The starting design was an 82-residue helical minibinder that laid its first helix against a STAS domain-containing protein from Pseudomonadota. All structures and effects on binding described here came from a prediction model, and none was measured at the bench.

Target: MDLISGENYHVRYDPTRSLVAISGILRLNGMSEYEPITAVLRQALAQNEILTIDLTELEFLNSSGIAMLSKFVIEARAHEGGSLTVLGSTAVAWQGKSLVNLKRLLPTLKLDFQ

Starting design: SQEERDALTILKILFVHVLELLGIGKSVVEDPGKVTEERVKKIKKLPKSGKEAIEIVKSGKNTKKDIKKIKKAIKDLEKLLD

Early in helix 1, binder D6 formed a salt bridge with target R77, while binder T9, I10 and I13 covered a helical patch made of target S70, I74, N101, R104 and L105. Binder L14 lay against target S63. Binder H17 sat among target I66, W94 and S98, hydrogen bonding to S98 and to the backbone of target L61. Farther along, binder E20 rested on target W94 and K97, and binder L21 and K26, the latter from helix 2, met target F60. Each design was compared with the best one so far, called the template, and all substitutions were in the binder.

With D82N, the binder was expected to bind more tightly. This terminal residue had grazed target R104 as aspartate and grazed target R27 as asparagine. The substitution removed a negative charge, but such faint contacts did not explain the gain. D82N entered the template.

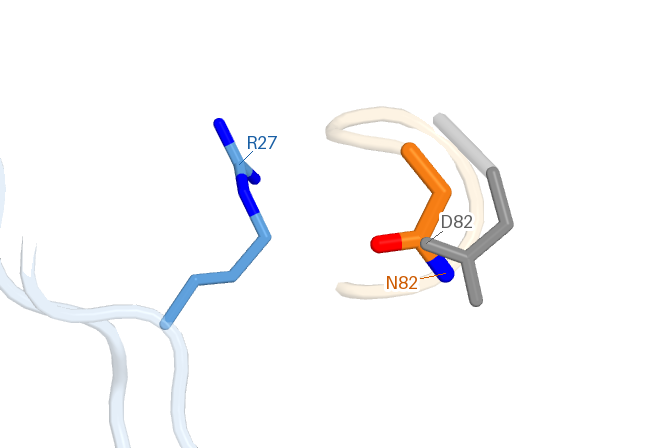
D82N near target R27, with the old binder laid onto the new pose, the old side chain in gray, the new one in orange and the target in blue. These views use one predicted model apiece and draw its polar contacts as dashes; the text counts only contacts that most of the models share.

The L14F form was predicted to grip the target far less tightly. In the template, the leucine in mid-helix 1 lay against target I66 and A67. Phenylalanine touched target S63 and A67 but left I66, suggesting that the ring was too bulky to settle where leucine had. Leucine stayed.

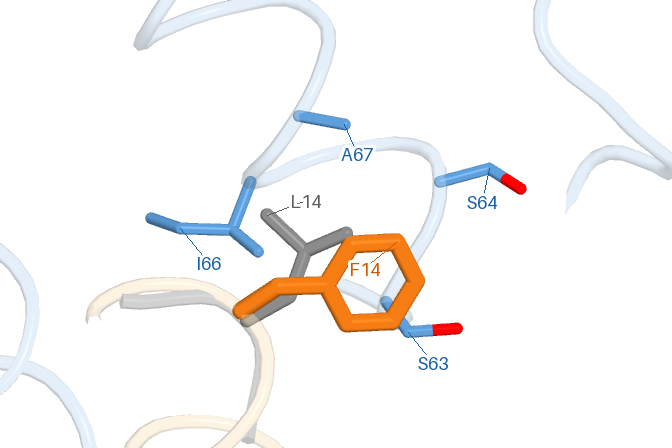
L14F beside target S63, S64, I66 and A67.

Under L21Y, the modelled interface became much weaker. Tyrosine kept leucine's contacts with target F60 and W94 and added hydrogen bonds to W94 and the target L61 backbone, while binder E20 lost touch with W94. Burying a hydroxyl and a larger ring in this aromatic patch may have cost more than the bonds returned. The substitution was dropped.

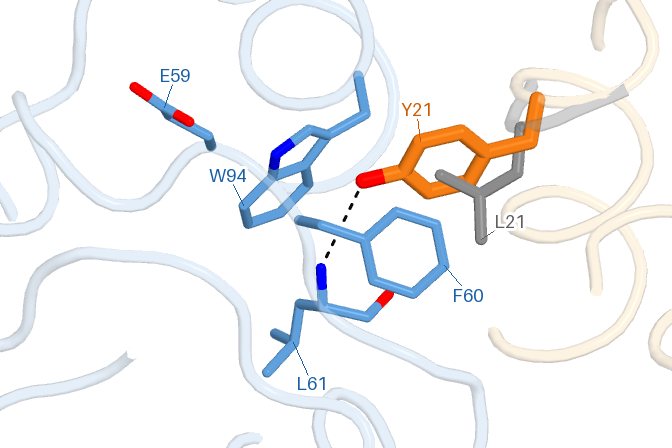
L21Y with target E59, F60, L61 and W94.

Introducing I10Y gave looser predicted binding. Isoleucine had touched target S70, I74 and L105, whereas tyrosine lay on target A67, S70 and K71. Binder D6 also came away from target I74. Uncovering the hydrophobic I74 and L105 was a plausible cause, and the template kept isoleucine.

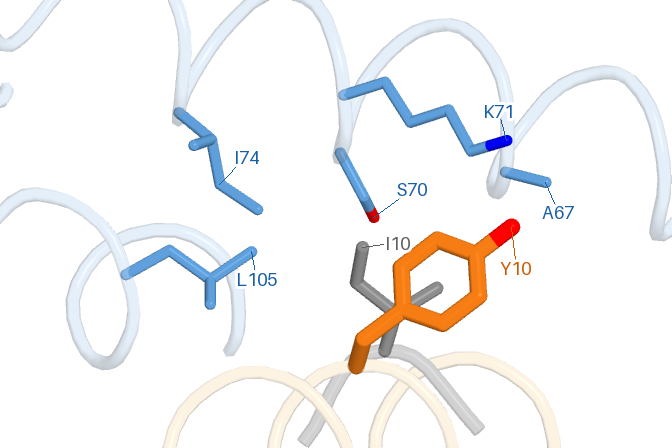
I10Y among target A67, S70, K71, I74 and L105.

After E20F, the binder was computed to bind more loosely. Both side chains rested on target W94 and K97, but phenylalanine offered no negative charge to complement the lysine. Binder K12 also came close to target R104, a potentially repulsive pairing. The template was unchanged.

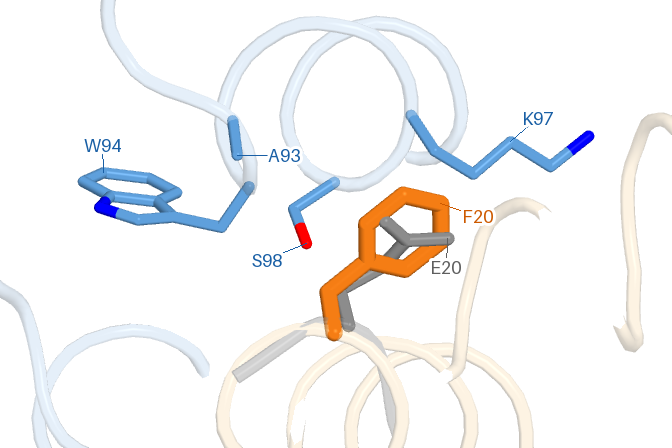
E20F next to target A93, W94, K97 and S98.

For L14Y+H17A, the predicted verdict was much worse binding. The leucine had covered target I66 and A67, and the histidine had hydrogen bonded to target L61 and S98. The new design could not be placed reliably on the target, so its contacts were unknown. Crowding at position 14 and lost bonds at 17 could each have contributed, and neither substitution was kept.

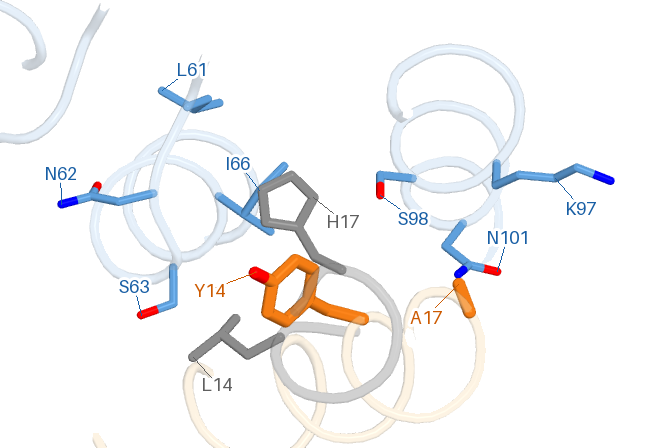
L14Y+H17A laid onto the earlier design's pose, with target L61, S63, I66, S98 and their neighbours.

With H17R, the binder was expected to bind far less tightly, and its pose was again uncertain. Arginine can donate hydrogen bonds, but its long, charged side chain probably could not replace a compact ring between the target's L61 backbone and S98. Histidine remained.

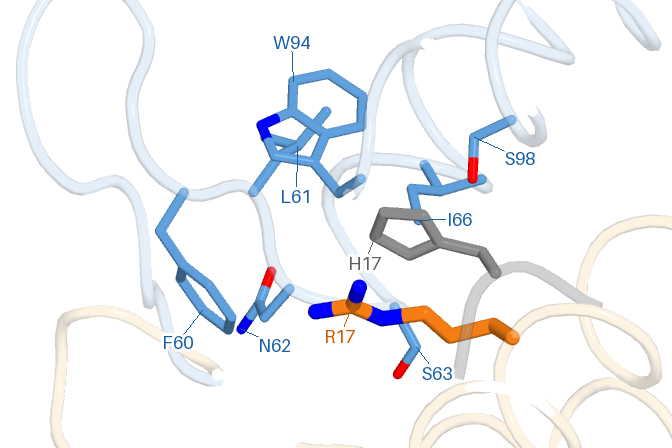
H17R with target L61, I66, W94, S98 and nearby residues.

The E20R form gripped the target less tightly in the prediction. Arginine preserved the contacts with target W94 and K97 and added a hydrogen bond to the backbone of target A93, yet it put a positive charge beside the lysine. Together with E20F, this suggested that glutamate's negative charge was useful here, and it was retained.

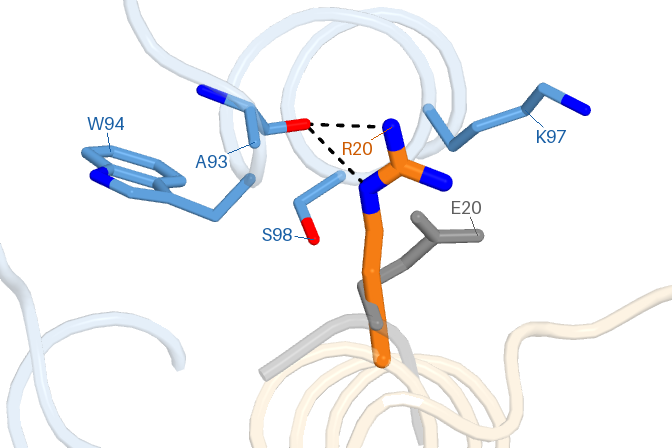
E20R beside target A93, W94, K97 and S98.

Under H17Y, the computed interface became far weaker. Tyrosine still hydrogen bonded to the target L61 backbone, but it lay along target L61, N62, S63 and I66, giving up W94 and the bond to S98. Binder E20 and L21 also lost target W94. The longer ring apparently fitted the site poorly and disturbed its neighbours, so the design was set aside.

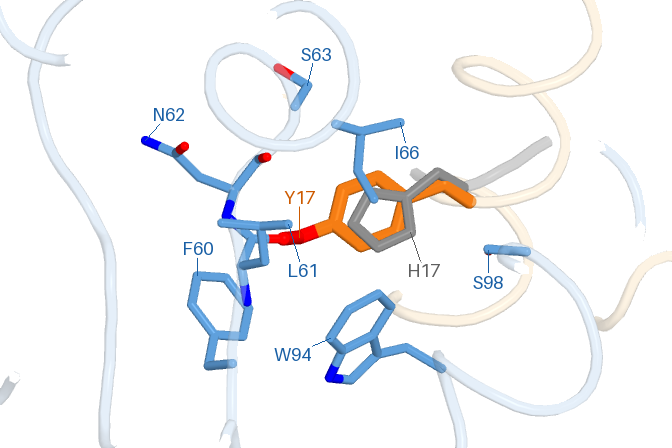
H17Y among target L61, N62, S63, I66, W94 and S98.

Introducing I13N left predicted binding about the same. Isoleucine had touched target N101 and L105, and asparagine kept only N101. The lost hydrophobic contact seemed to matter little, perhaps because other helix 1 residues also covered L105. Without a gain, the template kept isoleucine.

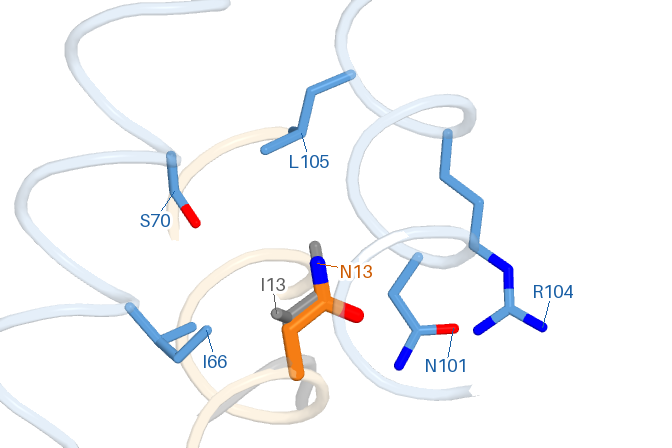
I13N near target I66, S70, N101, R104 and L105.

After K26L, the binder was predicted to bind much as before. Neither the template's lysine nor the leucine held a persistent target contact from this helix 2 position. A backbone hydrogen bond appeared between binder N82 and target R27 without evident benefit, and lysine stayed.

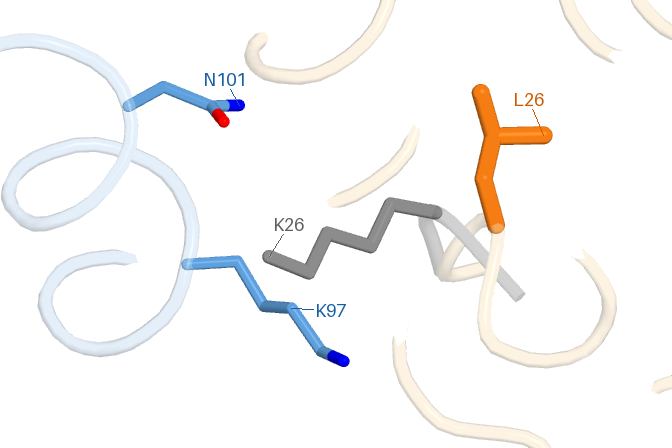
K26L with target K97 and N101.

The computed verdict on V18T was worse binding. Valine and the similarly shaped threonine both only brushed target S63, so the contacts did not account for the loss. The substitution was not carried forward.

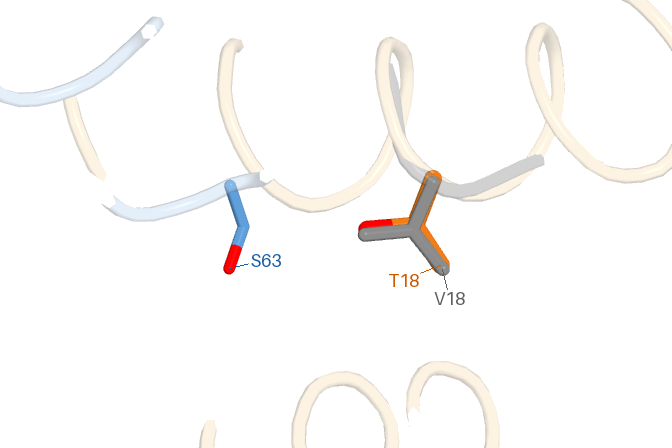
V18T beside target S63.

With H17V, the binder was expected to bind much less tightly. No dependable pose emerged. Valine's side chain could make neither of histidine's hydrogen bonds to target L61 and S98, which fitted the inference that this site needed both the ring's shape and its polar atoms. The template again kept histidine.

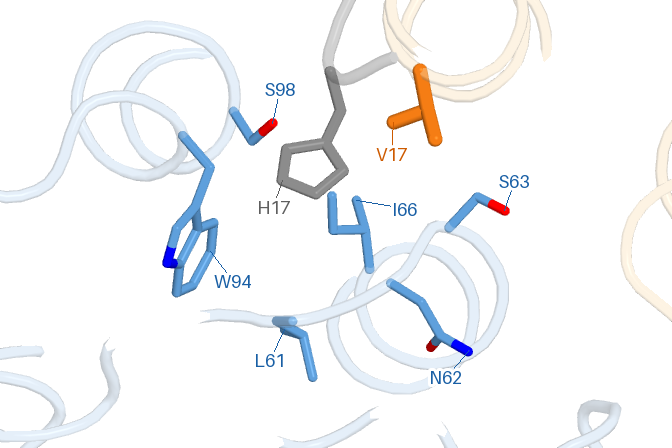
H17V with target L61, N62, S63, I66, W94 and S98.

The L14T form was predicted to grip the target more tightly. Where leucine had lain on target I66 and A67, threonine lay on S63 and I66. Binder I10 gained target A67 and K71, and binder K26 formed a hydrogen bond to the target K97 backbone, although binder E20 lost target W94. A smaller side chain may have let the binder sit closer, consistent with the poor result for phenylalanine. L14T joined D82N in the template.

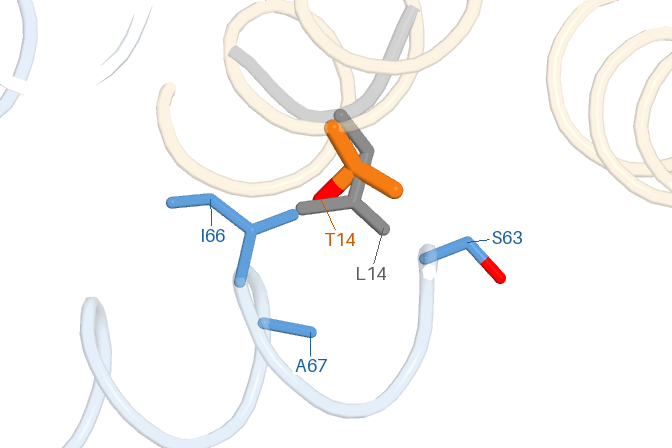
L14T against target S63, I66 and A67.

Under S27E+L81I, the modelled interface became stronger. In helix 2, serine had made no lasting target contact, whereas glutamate formed a salt bridge with target K97. In the tail, binder L81 had made a backbone hydrogen bond to target R27, while isoleucine instead rested on target F60. The backbone of binder N82 now bonded to target R27, and binder E30 gained a hydrogen bond to target N101. Charge pairing and hydrophobic contact were both plausible contributors, but neither substitution was tested alone. Both entered the template.

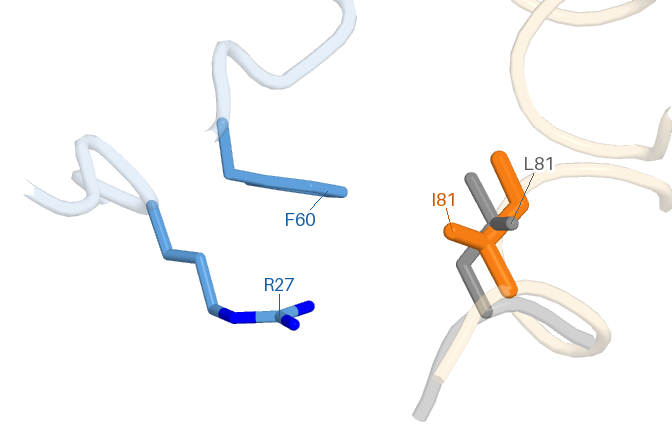
L81I with target R27 and F60.

Introducing G33S left computed binding roughly steady. This binder loop position had no consistent contact with the target as either glycine or serine, which probably explained the indifference. Glycine was kept.

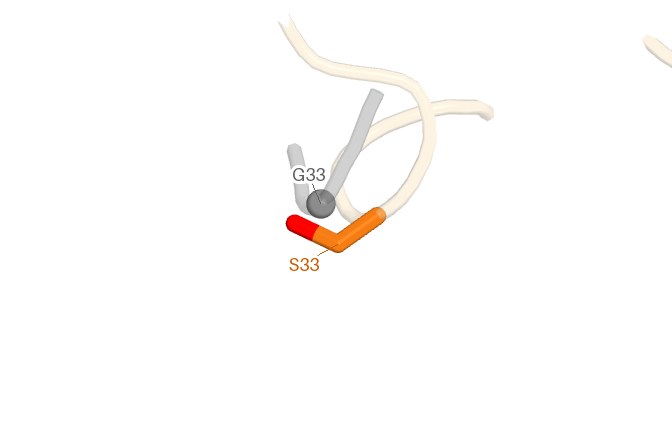
G33S, with no target residue close enough to be drawn.

The best design overall was L14T+S27E+L81I+D82N. It was predicted to bind far better than the starting design, and its interface was modelled with confidence.

Final design: SQEERDALTILKITFVHVLELLGIGKEVVEDPGKVTEERVKKIKKLPKSGKEAIEIVKSGKNTKKDIKKIKKAIKDLEKLIN

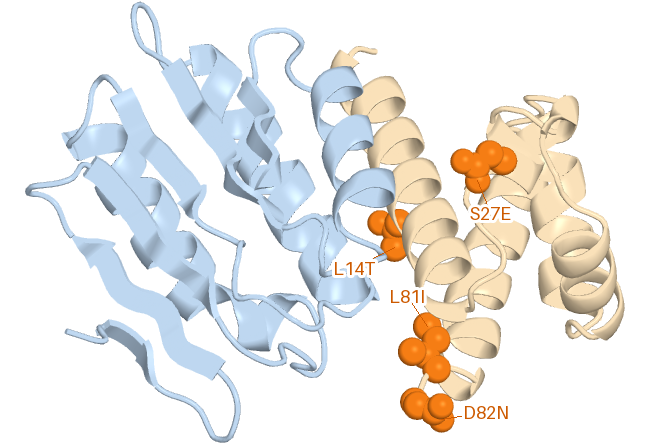
The whole final complex, with the target in pale blue, the binder in pale orange and the side chains that differ from the start as orange spheres.

For this target, the predictions favored an interface built around histidine at binder position 17, bridging the target's L61 backbone and S98 while nestling against I66 and W94. Nearby, they preferred a small threonine at binder position 14, facing target S63 and I66. Aliphatic side chains suited the flanks, with binder I10 on target I74 and binder L21 on target F60 and W94. Acidic residues suited the surroundings of target K97, clearly at binder position 20 and possibly at 27. The best design also paired binder D6 with target R77 and binder E78 with target S63, neither tested by substitution, and its I81 and N82 tail reached target F60 and R27.

Binder positions 13, 26 and 33 each tolerated the one substitution tried, though position 26 was tested before its lysine engaged target K97. The predictions argued against replacing binder H17, placing aromatic rings at 10, 14, 20 or 21, reversing the charge at 20, or putting threonine at 18. They appeared to reward side chains of fitting size and charge more than added hydrogen bonds alone.